# Designing a nanobody against a mycobacterial HicB protein

The target was a HicB family protein from Mycobacteriaceae, possibly a single domain of it. The binding site spanned a helix near its N-terminus, the strand that followed and a second helix. All structures and changes in binding described here were computed from modelled interfaces, not measured.

Target sequence: MNLRMKALEYSYRIHWSAGRHGYIATVAEFPALQSEPAQTPHAAVETVMASVIERLHALDVDGASMPLPGYGAAADPRSMLDA

Starting nanobody: DVQLVESGGGLVQAGGSLRLSCAASGFTFSDHSMYWGRQAPGKGREWVSGISSGGDRTAYASSVKGRFTISRDNAKNTLYLQMNNLKPEDTALYYCVKLRWFREGDEIYIGGIPYWGQGTQVTVSS

Folding the sequences together gives this model.
Amino acid sequence: MNLRMKALEYSYRIHWSAGRHGYIATVAEFPALQSEPAQTPHAAVETVMASVIERLHALDVDGASMPLPGYGAAADPRSMLDA
Amino acid sequence: DVQLVESGGGLVQAGGSLRLSCAASGFTFSDHSMYWGRQAPGKGREWVSGISSGGDRTAYASSVKGRFTISRDNAKNTLYLQMNNLKPEDTALYYCVKLRWFREGDEIYIGGIPYWGQGTQVTVSS
């Protein structure tokens, strides 16, 4: 099972949150997932990617379909963020 | 431009060892997690191993855990894969992988298909 390979192909977005004092990572293909605040962008991505992998594992066990990479991007008006 | 150049592959008998290298340029290597992937003939791409930017966290596919060791030298911009106790099923094209990071104002984005090197062939004979 190559769930980690699939997770590498998803779209991640990281921003600094002054209110939470840390970097927050999100992933377009799983809009409900968000990292806890982290001290580096890399740690934030590692955290949310671990959550993505857990979510993919659950989908795999249930026999449910997984988002295709770029799915959220195609439906998301985020040209300003992709530049 | 981002370049990832793998080397160190070759023909080896089962039980043997190889050390792969990935020379990286065109980005700040020490800022990025790096990964090894492989593709065997007639099969899809398989994730093999990953390493955090500082080298302090590593992960392995179950099929290689205990036999392969990922490492990095941030001073030399080089990623390594030490492969021990090689098996015929390890025969594949091995390539290093980097996610596409870019910054836009206060936001950082990782998107699209990762960068892949051209790969280095590992062939394990019985």

Numbering runs sequentially along each chain rather than following an antibody scheme. Residues belong to the binder unless marked as the target's. Each variant was built on, and compared with, the best design so far, called the baseline.

## CDR3 along the target strand

Asp31Ser + Gly111Asn + Pro114Arg was predicted to impair binding, and the starting design remained the baseline. In CDR1, Asp31 had lain against target His42 and made a backbone hydrogen bond to it. In CDR3, Gly111 had no stable partner and Pro114 grazed target Leu8. The variant could not be placed reliably, and no single edit could be blamed.

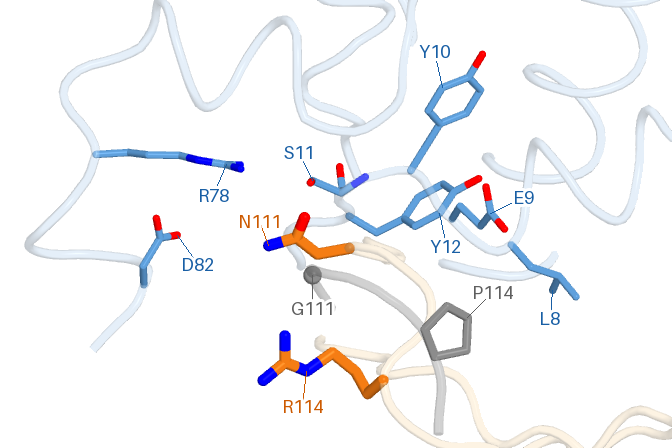
Gly111Asn and Pro114Arg, overlaid on the baseline pose near target Leu8 to Tyr12, with old side chains gray, new ones orange and target residues blue. Throughout, dashed lines are the polar contacts of just the one model drawn; the discussion ignores those that don't recur across predictions.

With Ala59Pro + Tyr109Glu + Pro114Lys, the modelled interaction became weaker and its geometry uncertain, so the edits were dropped. Ala59 in CDR2 had brushed target Arg4, and Tyr109 had rested on target Arg78. Losing that aromatic ring, or putting a charge near the hydrophobic target Leu8, may have contributed.

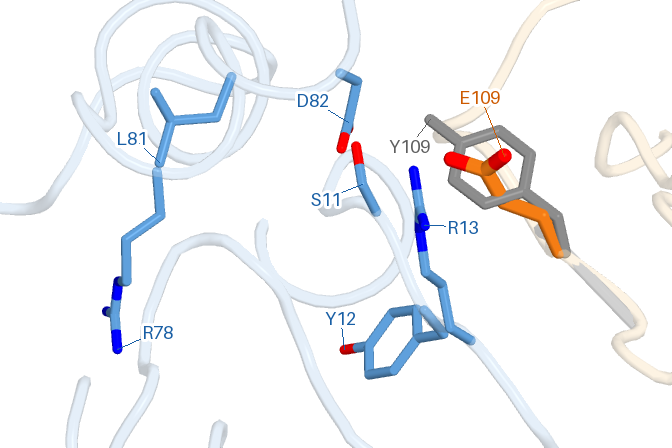
Tyr109Glu with target Arg13, Arg78 and neighboring residues.

Ile113Leu was predicted to improve binding and became the baseline. Neither side chain held a steady contact, and framework Trp116 lost its packing against target Met5. The contacts did not explain the gain.

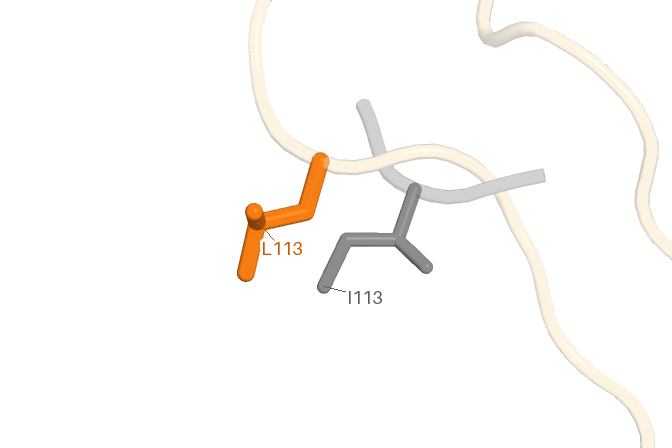
Ile113Leu, with no target residue near enough to draw.

Adding Gly111Lys strengthened the modelled interaction, and the edit was kept. Where glycine had no partner, lysine lightly touched target Ser11, Ala73 and Ala75, while Leu113 now packed against target Glu9. Phe27 and Lys98 lost their contacts with target Asp82, including a salt bridge, and Arg103 left target Leu81. These contacts with the target's tail thus appeared dispensable.

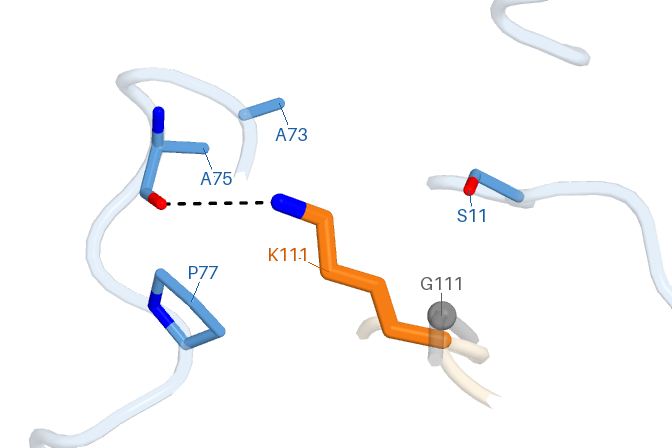
Gly111Lys beside target Ser11, Ala73, Ala75 and Pro77.

## CDR1, CDR2 and the edges of the site

Ser53Pro + Glu107Asp was predicted to improve binding and was carried forward. In CDR2, Ser53's backbone hydrogen bond to target Glu46 gave way to proline packing against target His42. Glu107 had by now only grazed target Ile14, whereas the shorter aspartate formed a salt bridge with target Arg13. Asp31 traded packing on target His42 for a backbone hydrogen bond, and Pro114 eased away from target Leu8. Either edit could have supplied the gain.

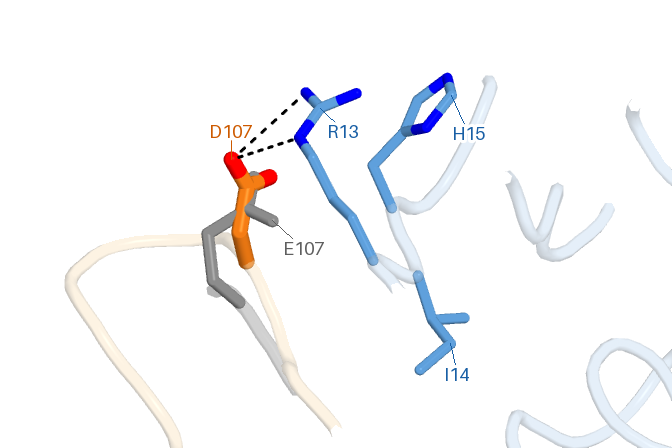
Glu107Asp beside target Arg13, Ile14 and His15.

Gly26Asn left predicted binding essentially unchanged and was not kept. This CDR1 glycine had only skimmed target Asp82, and asparagine found no lasting partner, as might be expected at the periphery.

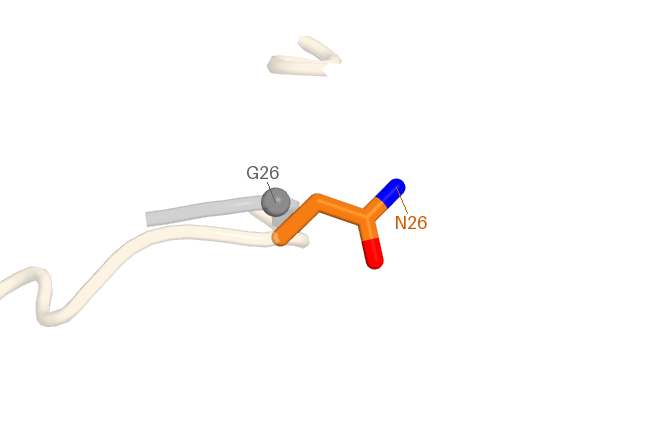
Gly26Asn, with no target residue within drawing range.

Asp31Leu + Leu99Gly + Asp107Trp made the modelled interaction much weaker and was rejected, with no dependable pose. The edits removed the leucine that covered target Leu8 and the charge that paired with target Arg13, and altered the residue hydrogen-bonded to target His42. Losing hydrophobic packing and a salt bridge together was a plausible cause.

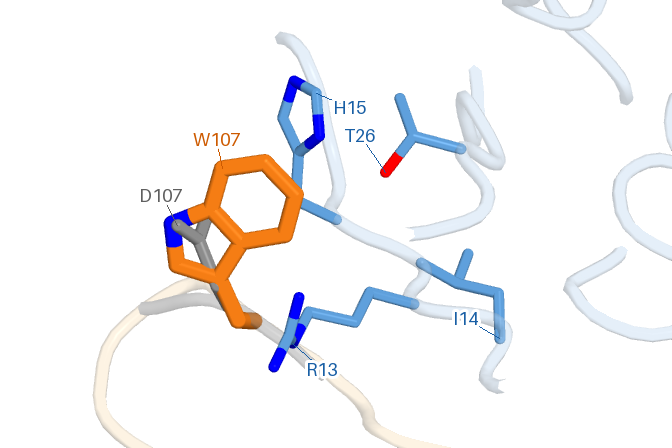
Asp107Trp with target Arg13, Ile14, His15 and Thr26.

Ser33Asp + Tyr115Glu was predicted to improve binding, giving a new baseline. Ser33 in CDR1 had hydrogen-bonded to target Glu46; aspartate instead just reached target His42. Position 115 in CDR3 had no steady contact before or after. The pose shifted, bringing Arg57 against target Glu46 and Pro114 back onto target Leu8, so the benefit may have come from reseating the binder.

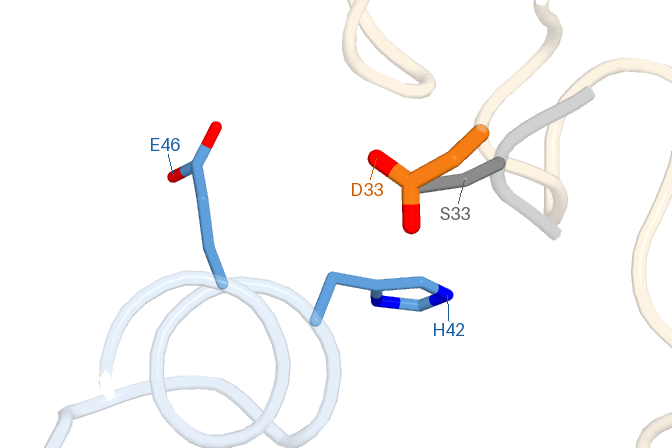
Ser33Asp near target His42 and Glu46.

## The base and length of CDR3

The modelled interaction grew stronger with Gly54Arg + Val97Ile + Phe102Tyr, and all three were retained. Isoleucine, a carbon larger than valine, reached target Met5, a suitable hydrophobic partner. Tyr102 gained a glancing contact with target Ala83, position 54 in CDR2 stayed unengaged, and Arg57 lost its packing on target Glu46. The methionine contact offered the simplest explanation, though it was not tested alone.

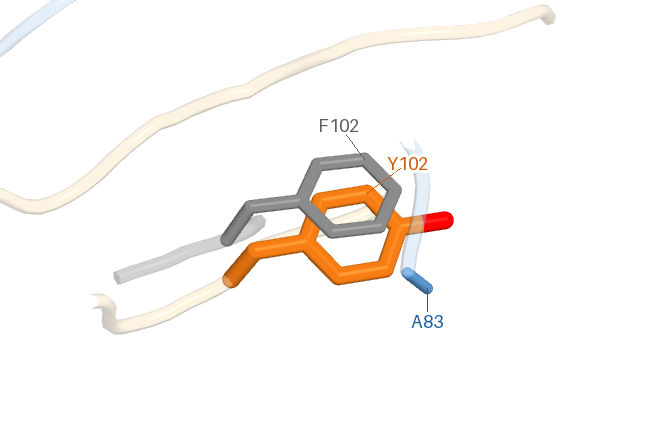
Phe102Tyr beside target Ala83.

Gly112Asn alone was predicted to impair binding severely and was discarded. Glycine had only brushed target Glu9, yet its replacement left no reliable pose. The loop may have needed glycine's backbone freedom here, or lacked room for a side chain.

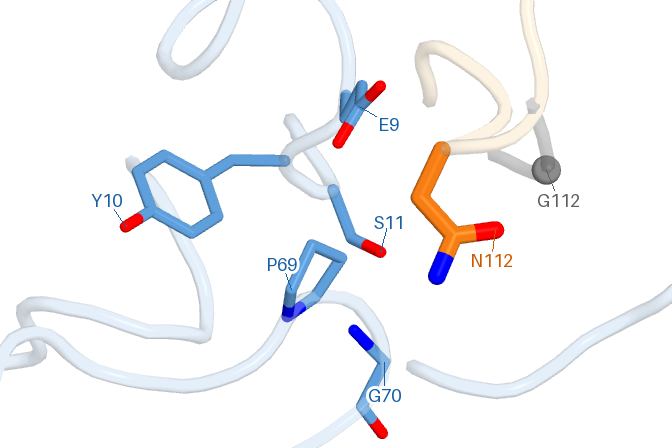
Gly112Asn overlaid on the baseline pose near target Glu9, Tyr10 and Ser11.

Asp33Tyr + Tyr109Asp + Ile110Ala greatly weakened the modelled interaction, and the baseline stood. Asp33 had been just touching target His42, and Tyr109 now lay against target Arg13. Ile110 had paired its backbone with target Tyr12 while packing against that residue and target Val45. Alanine could in principle keep the backbone bond but would fill far less space. With three edits and no trustworthy pose, the cause stayed open.

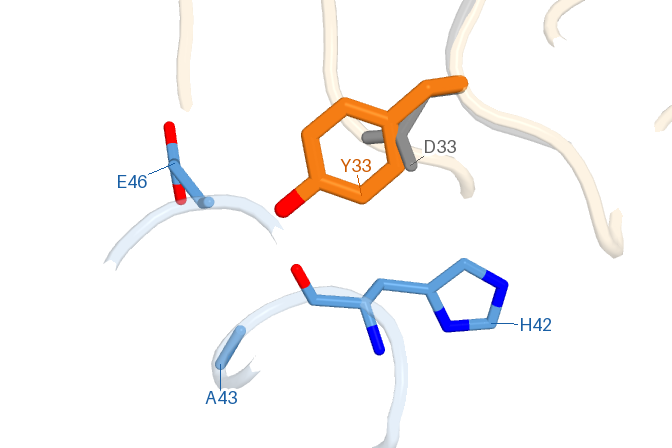
Asp33Tyr overlaid on the baseline pose near target His42, Ala43 and Glu46.

For Pro114Phe, the prediction was a large impairment of binding, and the edit was set aside. Proline had fitted against target Leu8 and Glu9; phenylalanine gave no convincing placement. Both earlier variants that replaced this proline had also fared worse, suggesting that its compact shape or rigid backbone mattered more than hydrophobicity alone.

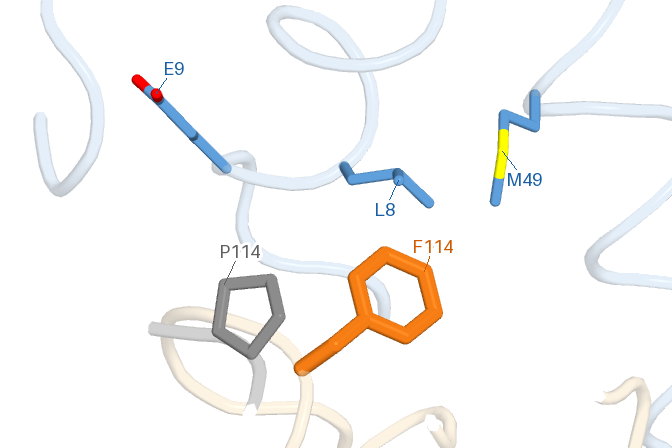
Pro114Phe with target Leu8, Glu9 and Met49.

## Between the strand and the second helix

Tyr35His + Tyr102Leu + Ile108Phe was predicted to improve binding and became the baseline. Phe108 preserved the backbone pairing with target Ile14 and the packing against target Ile14 and Pro41, and its larger ring also reached target Tyr23. Trp101 gained contact with target Ile14, and Asp107 with target His15. Meanwhile, His35 in CDR1 loosened the contact with target Leu8, Leu102 left target Ala83, and framework Trp47 lost a backbone hydrogen bond to target Asn2. Fuller hydrophobic packing may have outweighed those losses, although the edits were not separated.

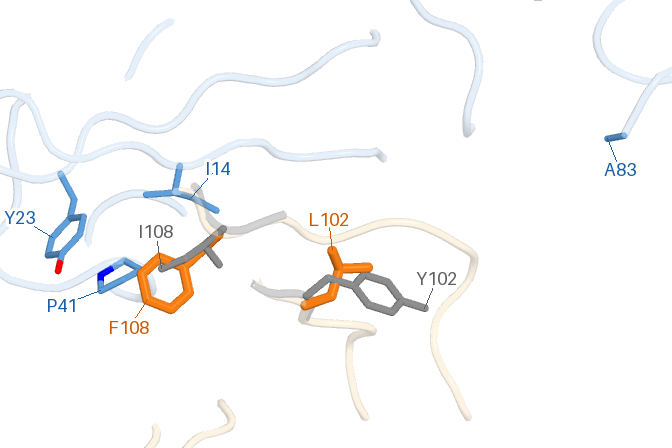
Ile108Phe and Tyr102Leu with target Ile14, Tyr23, Pro41 and Ala83.

Asp31Glu made no appreciable difference to the modelled interaction and was not adopted. The hydrogen bond to target His42 used the binder's backbone and survived the longer side chain.

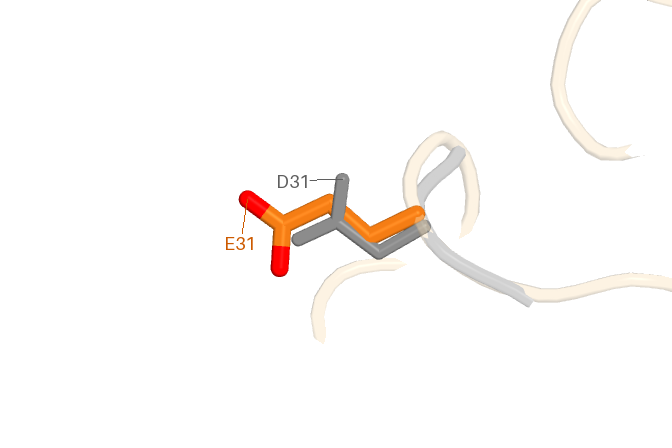
Asp31Glu, with no target residue close enough to show.

Arg57Glu + Ile110Tyr was predicted to impair binding sharply and was rejected. Arg57 in CDR2 had packed against target Ala43 and Glu46, forming a salt bridge with the latter, so glutamate would bring like charges together. Tyrosine may also have been too bulky for Ile110's place against target Tyr12 and Val45. No reliable pose emerged to distinguish these explanations.

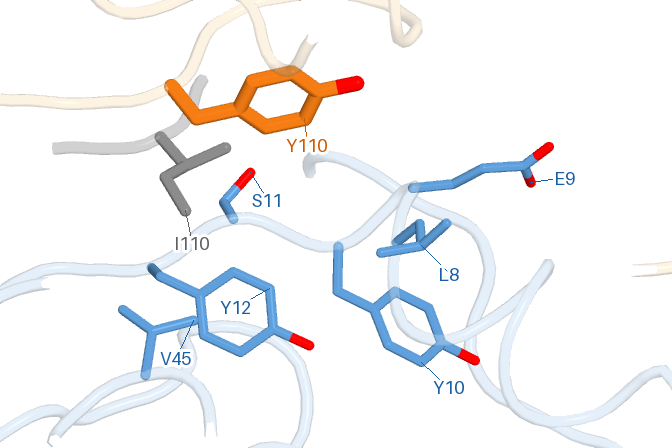
Ile110Tyr overlaid on the baseline pose near target Tyr12, Val45 and residues Leu8 to Ser11.

With Asp31Gly + Tyr109Phe, the modelled interaction stayed about as strong, and the baseline was kept. Glycine maintained the backbone bond to target His42, and phenylalanine still lay against target Arg13. Neither the Asp31 side chain nor the Tyr109 hydroxyl seemed necessary.

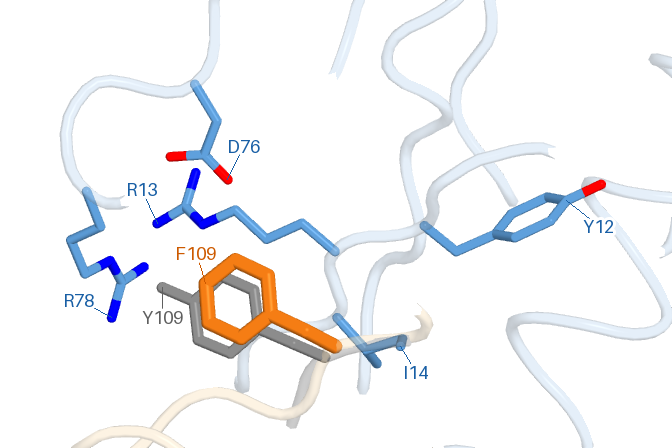
Tyr109Phe with target Tyr12, Arg13, Ile14, Asp76 and Arg78.

## What the target favors

The best design was the baseline established by Tyr35His + Tyr102Leu + Ile108Phe. It had a confidently modelled interface and was predicted to bind far better than the starting nanobody.

Final nanobody: DVQLVESGGGLVQAGGSLRLSCAASGFTFSDHDMHWGRQAPGKGREWVSGISPRGDRTAYASSVKGRFTISRDNAKNTLYLQMNNLKPEDTALYYCIKLRWLREGDDFYIKGLPEWGQGTQVTVSS

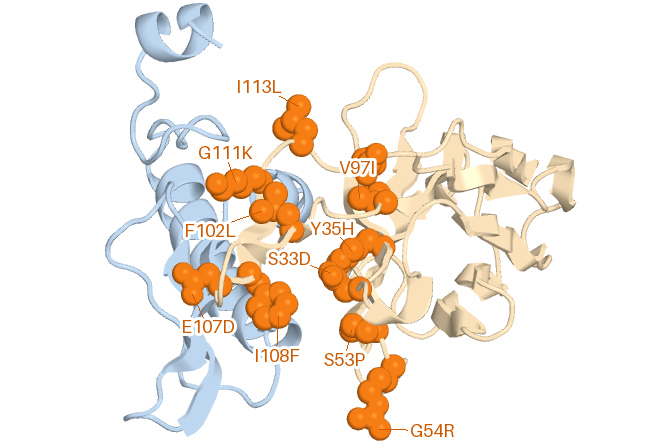
The final complex, with the target pale blue, the binder pale orange and side chains that differ from the start as orange spheres.

The predictions favored a CDR3 that paired its backbone with the target strand, through position 108 to target Ile14 and position 110 to target Tyr12. Large aromatic side chains, Trp101 and Phe108, covered the patch around target Ile14 and Pro41, while the smaller, branched Ile110 met target Tyr12 and Val45. On the target's first helix, Met5 was covered by Ile97 and framework Arg45, Trp47 and Trp116, and Leu8 by Leu99 and Pro114.

Around this core, the favored design placed an acid at 107 and an aromatic ring at 109 against target Arg13, arginine at 57 against target Glu46, and Asp33 and Pro53 against target His42. Position 31 accepted aspartate, glutamate or glycine.

The clearest things to avoid were replacing Gly112 or Pro114, since a single edit at either greatly weakened predicted binding. Evidence from combined edits also argued, less directly, against stripping Leu99, resizing Ile110, putting an acid at 109, or removing the charges that complemented target Arg13 and Glu46.